A tryptophan on a loop is the only aromatic side chain in this site on a DUF3168 domain-containing protein. The rest of the site, drawn from helices, strands and loops, mixes aliphatic residues with acids and arginines. The binder is an antibody Fv.

Target sequence: MTGRQAFAHDAVLALASDGDDRVPGGEITVALCGSWSHEPPCPLAPHHTGARRSGAELTLRLLFAAAPGDEARVRALIEEALARGEGADPNGVRTSWRLLRAGPSPVRPEERDHAEHLLRS

Starting Fv: VH: EVQLVQSGAEVKKPGSSVKVSCKASGYTSTSYAISWVRQAPGQGLEWMGVINIIIRVTNYAQKFQGRVTITADESTSTAYMELSSLRSEDTAVYYCARHRTYRLGSLDYWGQGTLVTVSS VL: NFMLTQPHSVSESPGKTVTISCTRSSGSITNGRVQWYQQRPGSAPTTVIYEDNKRPSGVPDRFSGSIDSSSNSASLTISGLKTEDEADYYCQSFDYSSMTVVFGGGTKLTVL

A model of the two together, with the target as the first chain:
């Protein structure tokens, strides 16, 4: 926990209009935390996934806290989950997508308070 | 190619513990998990638990909660399963097996199995 | 928490087709992908079907898997049965609510 920093990761998915916008973020949580469980906080990387839909595109914004030595590993897990192109909600209802692009980005000034919350997790 | 090599057969007395190792080679994925599955003579496959070595998370079957401990050493690519308070009913072949993805789907590679015999 | 129920044994003649069922006790069979394993005596299991209906490289196309939502079951079908298919077969699914692996009880296939 000591020595964590805040990071951001962006992604864009192609997702059908009847797809569940929440499922890609849930897959990332399963990939990082091993479950849908909300407690205890994810040992590797406490995180939050925001999602915004525009037509057939779903834009994801990840904020995560990790030790600097774990940053690359966390980003690889995020991209592996998204590249899978499918996921399920906790009831097993499936959603499919195609990963269009993903990559790191800087934490924004307006996200500072949220990032501080993740660092204390 | 992924390979899982387990420690050798063991004979144990009731009330003791056993620790079986499973060394993996050939891993290239950033997310993978190792399950432990046992099979008593003439019986079916019984899942005991899983460890995701990368994210450091474990989960156990309810039947074994409190008696089983699954650990891993990432630096040696080795998973361990320890079963305590052994009884004759714990006589079985113990397998480690790798999950295809973090989703705990198909067990695509299996160790050779380790026979643990519990007798007086 | 659910169980997967398989018949204890099935038998059929060489060249014929056999189907092994795997019925989920609670919740929908579609709530988890189904795998099938073959186990010959003295050997570790090997995958013959994963993710409901996919075959690993090297598994003959006479092995197929299917899902039937109305009966809440999965099936392994082996056509053109060969004596080498004589083995134990296990279905397996995943319980998302508890993040646990669930095996069926196993089916002994005898090829007469």
């Amino acid at each position: 926990m000591t020595g964590r920093q805040a990071f951001a990761h962006d992604a864009v998915l192609a997702l059908a209009s009847d797809g569940d916008d929440r499922v890609p973020g849930g897959e990332i949580t399963v990939a990082l935390c091993g479950s849908w469980s909300h407690e205890p906080p994810c040992p590797l990387a406490p995180h939050h996934t925001g999602a915004r839909r525009s037509g057939a595109e779903l834009t994801l914004r990840l904020l995560f806290a990790a030790a600097p030595g774990d940053e690359a590993r966390v980003r690889a897990l995020i991209e592996e989950a998204l590249a899978r192109g499918e996921g399920a909600d906790p009831n097993g209802v499936r959603t499919s997508w195609r990963l269009l692009r993903a990559g790191p980005s800087p934490v924004r000034p307006e996200e500072r308070d949220h990032a501080e919350h993740l660092l204390r997790s | 190619e992924v390979q899982l090599v387990q420690s050798g057969a063991e004979v144990k007395k009731p009330g003791s513990s056993v620790k079986v190792s499973c060394k993996a080679s050939g891993y290239t994925s950033t997310s993978y998990a190792i399950s432990w599955v046992r099979q008593a003579p003439g019986q079916g496959l019984e899942w005991m638990g899983v460890i995701n070595i990368i994210i450091r998370v474990t989960n156990y079957a309810q039947k074994f909660q409190g008696r089983v401990t699954i650990t891993a050493d990432e630096s040696t690519s080795t998973a361990y399963m320890e079963l305590s308070s052994l009884r004759s009913e714990d006589t079985a072949v113990y397998y480690c097996a790798r999950h295809r993805t973090y989703r705990l789907g198909s067990l695509d590679y299996w160790g050779q199995g380790t026979l643990v015999t519990v007798s007086s | 928490n659910f169980m997967l129920t398989q018949p204890h044994s099935v038998s059929e003649s060489p060249g014929k087709t056999v189907t092994i069922s795997c019925t989920r006790s609670s919740g929908s069979i579609t709530n988890g992908r189904v795998q099938w394993y073959q186990q010959r005596p003295g050997s570790a299991p090997t995958t013959v079907i994963y993710e409901d209906n996919k075959r690993p490289s090297g598994v003959p196309d006479r092995f197929s898997g299917s899902i039937d939502s109305s009966s809440n079951s999965a099936s392994l079908t082996i056509s053109g049965l060969k004596t080498e298919d004589e083995a134990d077969y296990y279905c397996q699914s995943f319980d998302y609510s508890s993040m646990t692996v669930v095996f069926g009880g196993g089916t002994k296939l005898t090829v007469l």

All structures here are computed, and each verdict reflects a prediction about the interface, not a measured affinity. Numbering runs sequentially along each chain, without an antibody scheme. Binder residues carry the label VH or VL, and unlabelled residues belong to the target. Each mutant is made from, and compared with, the best design so far, called the working design.

The first mutant combines VH I55D and VH R103F. VH Ile55, in CDR-H2, rests against Leu32, Cys33 and Leu44. VH Arg103, in CDR-H3, forms a salt bridge with Glu27 and lies against Arg84 despite their like charges. The pair is predicted to be strongly deleterious, and no reliable bound structure emerges. Placing a carboxylate on a nonpolar patch and removing a salt bridge could each be costly, but their effects cannot be separated here.

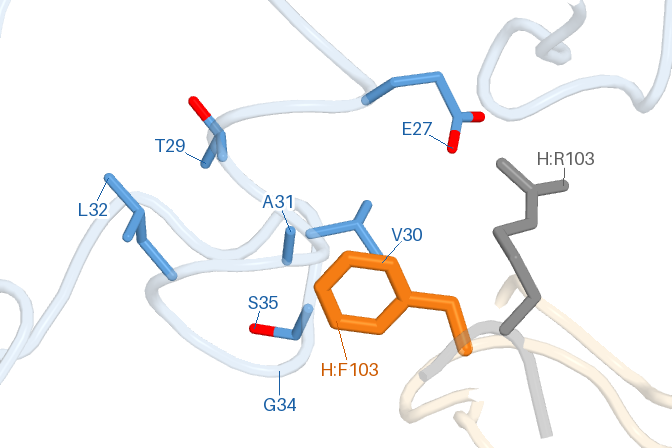
VH R103F laid onto the earlier pose near target Glu27, Val30 and Ala31, with the old side chain gray, the new one orange and target residues blue. In every panel, a dashed line is a polar contact in that particular model; the text counts only contacts that most of the models share.

VH R103K changes only the arginine that pairs with Glu27, keeping its positive charge. This mutation is predicted to be very harmful. The model cannot place the Fv with confidence, so the reason must be inferred. Charge alone seems insufficient: arginine's flat guanidinium group can donate paired hydrogen bonds to a carboxylate and stack against another arginine, an arrangement that lysine cannot copy.

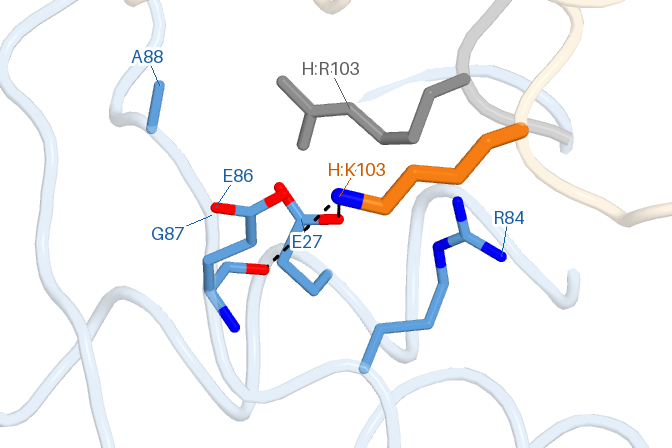
VH R103K with target Glu27, Arg84 and Glu86.

VH I55L rearranges the side chain touching Leu32, Cys33 and Leu44, while VH R56P replaces its CDR-H2 neighbour, an arginine close to Arg73. Together they are predicted to be deleterious, and the binding geometry is uncertain. Any relief of charge repulsion may be outweighed by leucine's different branching or by the constraint that proline puts on the loop.

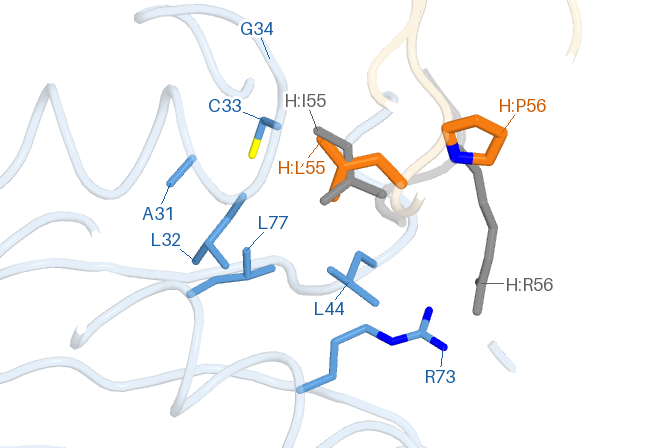
VH I55L and VH R56P with target Leu32, Cys33, Leu44 and Arg73.

On its own, VH I55V shortens the isoleucine on that nonpolar patch by one carbon and preserves its beta branch. The change is predicted to be harmful. No dependable pose is available, but the result suggests that the patch needs the full reach of isoleucine as well as its hydrophobicity.

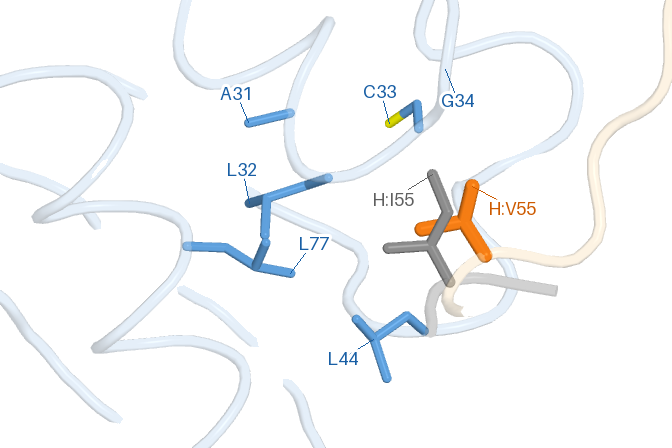
VH I55V with target Leu32, Cys33 and Leu44.

Another mutant carries VH T30W, VH R56K and VH R103Y. VH Thr30, in CDR-H1, only grazes Leu77, while VH Arg56 sits near Arg73 and VH Arg103 pairs with Glu27. The combination is predicted to be highly deleterious, and its contacts cannot be assigned. Losing VH Arg103 could be enough to explain this, given the lysine result, although the other mutations may contribute.

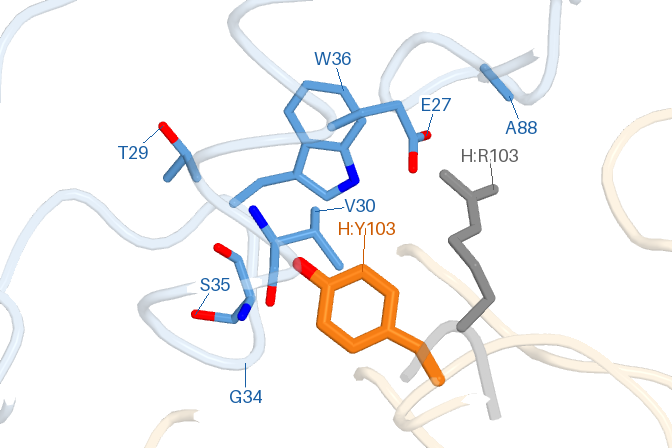
VH R103Y laid onto the earlier pose, with target Glu27, Val30 and Trp36.

VH S31T adds a methyl group to a CDR-H1 serine that hydrogen-bonds to Glu80. It is predicted to be neutral and is not carried forward. The threonine makes no persistent contact, but nearby VH Tyr32 now lies against Leu77. Either the hydrogen bond is worth little, as is common where water competes, or the new packing offsets its loss.

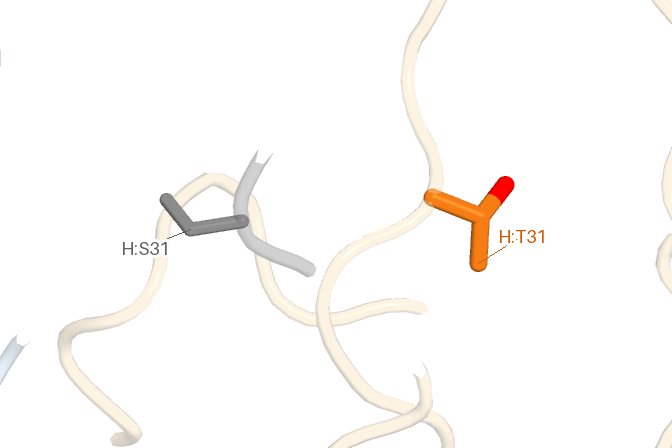
VH S31T, with the old binder laid onto the new pose and no target residue close enough to draw.

In CDR-H3, VH T101Q alters a threonine with no stable target contact, and VH R103I replaces the arginine lying against Glu27 and Arg84. This mutant is predicted to be severely harmful and yields no trustworthy pose. Isoleucine offers neither the charge nor the reach to engage Glu27, which is a likely cause; the glutamine's own effect is unknown.

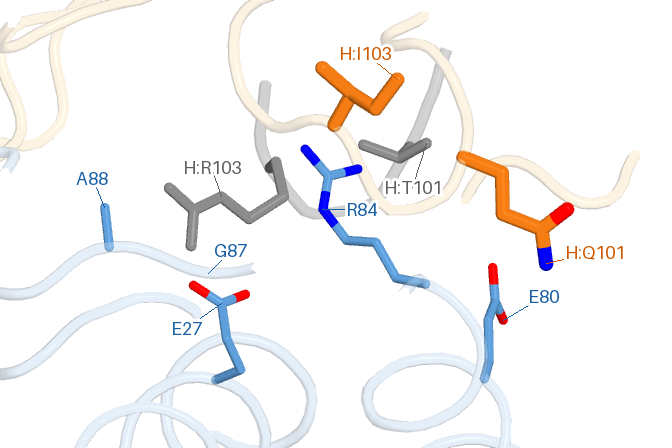
VH R103I and VH T101Q laid onto the earlier pose, with target Glu27, Glu80 and Arg84.

VH R103W and VL R33H exchange an arginine on each chain for an aromatic residue. VH Arg103 pairs with Glu27, and VL Arg33, in CDR-L1, pairs with Glu86 while pressing against Arg94. The exchange is predicted to be deleterious. Its bound arrangement is unresolved, but neither tryptophan nor a mostly uncharged histidine would be expected to preserve those salt bridges.

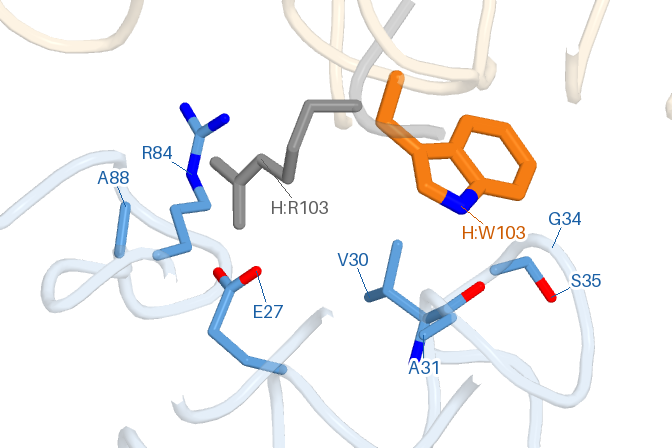
VH R103W laid onto the earlier pose, with target Glu27, Val30 and Arg84.

VH Y102I comes with VL N31D. VH Tyr102, in CDR-H3, hydrogen-bonds to Glu27 and covers Val30, Ala31 and Ala81. VL Asn31, in CDR-L1, bonds to the backbone of Asn91 and touches Gly92. These mutations are predicted to be very harmful, leaving no credible model of the complex. Isoleucine lacks tyrosine's ring and hydroxyl, and aspartate lacks asparagine's hydrogen-bond donor, so either could be responsible. The starting Fv remains the working design.

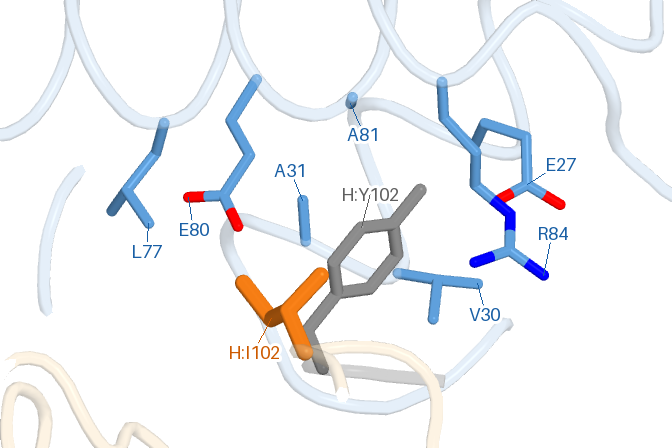
VH Y102I laid onto the earlier pose, with target Glu27, Val30, Ala31 and Ala81.

VL S97I puts a larger, nonpolar side chain in place of a CDR-L3 serine that has no lasting contact with the target. It is predicted to be beneficial and enters the working design. VL Ile97 packs against Trp36, and neighbouring VL Tyr96 now meets Val30. In CDR-L1, VL Thr30 gains a hydrogen bond to the Gly92 backbone, and VL Asn31 shifts its bond from the backbone of Asn91 to that of Pro90. VH Arg103 loses its packing against Glu27 but keeps the salt bridge. Covering the tryptophan's nonpolar ring probably drives the gain and may help seat the VL loops.

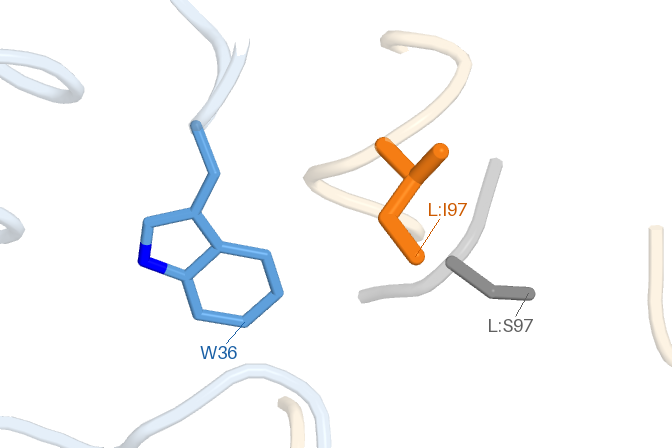
VL S97I with target Trp36.

On this background, VH Y32R changes a CDR-H1 tyrosine that lacks a steady partner, and VH L104W enlarges a CDR-H3 leucine that just brushes Gly34. The mutant is predicted to be harmful and is set aside. VH Trp104 does lie against Gly34, while VH Arg32 finds no partner. However, the recently gained contacts of VL Thr30 with Gly92, VL Asn31 with Pro90 and VL Tyr96 with Val30 disappear. A local gain on VH seems to come at a greater cost on VL, though neither mutation can be singled out.

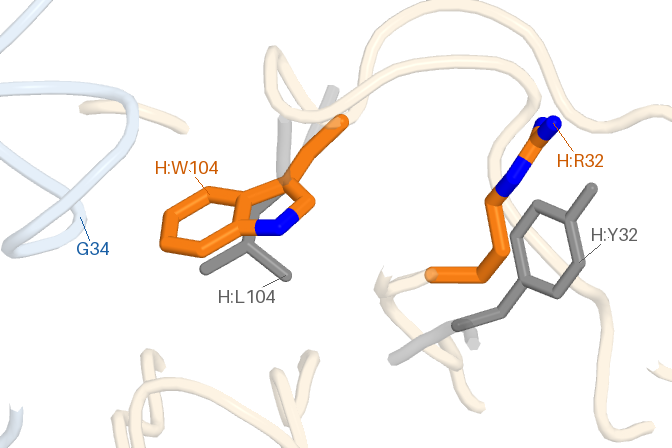
VH L104W and VH Y32R with target Gly34.

VH I55H, VL S28D and VL E51D are made together. In the working design, VH Ile55 touches Leu32 and Cys33, VL Ser28 in CDR-L1 skims Asn91 and Gly92, and VL Glu51 in CDR-L2 forms a salt bridge with Arg84 close to Glu86. The set is predicted to be strongly deleterious, with no well-defined pose. A polar ring probably suits the nonpolar patch poorly, and the shorter acid at VL position 51 may fail to reach Arg84.

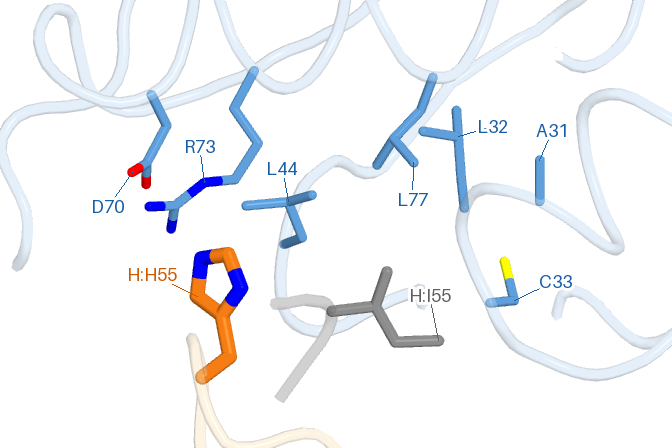
VH I55H laid onto the earlier pose, with target Leu32, Cys33 and Leu44.

VH L104W returns alongside VH T101D. The leucine makes only glancing contact with Gly34, and the threonine has no consistent partner. This pairing is predicted to be helpful, and both mutations join VL S97I in the working design. VH Asp101 forms a salt bridge with Arg84, despite having Glu80 nearby. VH Trp104 rests on Gly34 and hydrogen-bonds to its backbone, and VH Tyr102 adds packing against Arg84. The acid plausibly offsets the positive charge gathered around Arg84, while glycine leaves its backbone accessible to an indole ring. Since the same tryptophan also appears in a harmful mutant, its contribution remains uncertain.

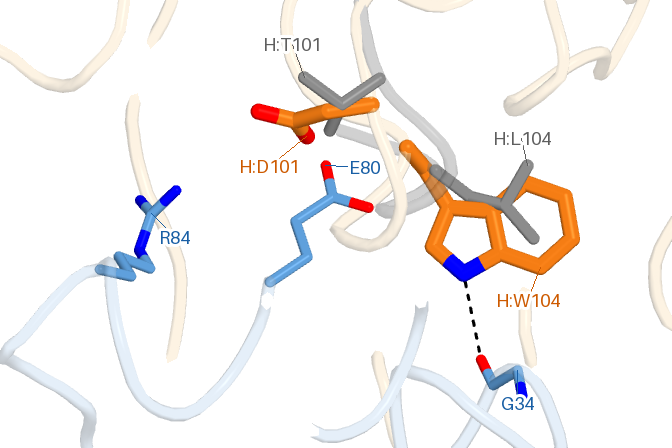
VH L104W and VH T101D with target Gly34, Glu80 and Arg84.

VH Y32R is now combined with VH S106G and VL R33Y. Neither VH Tyr32 nor VH Ser106, in CDR-H3, holds a steady contact. VL Arg33 pairs with Glu86 but lies near Arg84 and against Arg94. The three mutations are predicted to be beneficial together, and all are kept. VL Tyr33 retains the packing against Arg94 and gives up the salt bridge, while VH Ile55 loses touch with Leu44. Removing a positive charge from between two target arginines may be worth more than the lost ion pair. VH Arg32 and VH Gly106 make no persistent contacts, so any part they play is not explained by the interface.

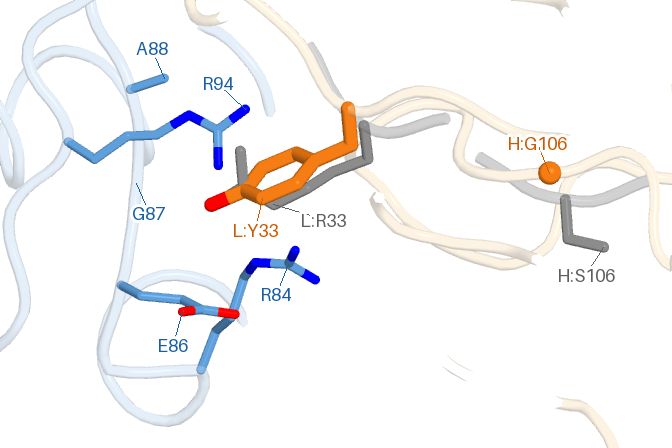
VL R33Y and VH S106G with target Arg84, Glu86 and Arg94.

This working design is the best overall. It carries VH Y32R, T101D, L104W and S106G with VL R33Y and S97I, and its confidently modelled interface is predicted to be far better than the starting one.

Final Fv: VH: EVQLVQSGAEVKKPGSSVKVSCKASGYTSTSRAISWVRQAPGQGLEWMGVINIIIRVTNYAQKFQGRVTITADESTSTAYMELSSLRSEDTAVYYCARHRDYRWGGLDYWGQGTLVTVSS VL: NFMLTQPHSVSESPGKTVTISCTRSSGSITNGYVQWYQQRPGSAPTTVIYEDNKRPSGVPDRFSGSIDSSSNSASLTISGLKTEDEADYYCQSFDYISMTVVFGGGTKLTVL

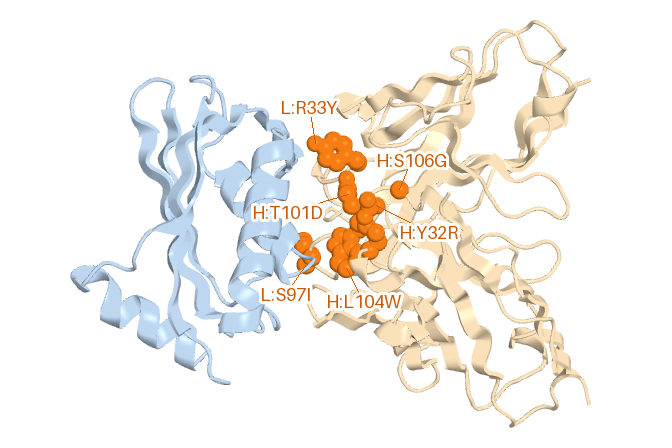
The final complex, with the target pale blue, the binder pale orange and side chains that differ from the start shown as orange spheres.

The predictions favor a binder that keeps arginine at VH 103 to pair with Glu27, and isoleucine at VH 55 to fit Leu32 and Cys33. Even conservative single replacements at these positions are predicted to be harmful, and every combination that alters either also fares worse. Tyrosine at VH 102, spanning the helical surface, and asparagine at VL 31, bonding to the backbone around Pro90 and Gly92, also appear worth keeping, although they are tested only together.

Around this core, the clearest predicted gain comes from a nonpolar side chain at VL 97. It meets Trp36 when introduced, though VL Tyr96 holds that contact in the final model. Evidence from combined mutations favors an acid at VH 101 facing Arg84, tryptophan at VH 104 over Gly34, and an uncharged tyrosine at VL 33 against Arg94. The final model also pairs VL Glu51 with Arg84 and VL Asp52 with Arg94. The predictions argue against polar or smaller residues on the Leu32 patch, against added bulk that comes with lost VL contacts, and against removing an arginine merely because it lies near another: the one at VL 33 appears dispensable, whereas the one at VH 103 does not.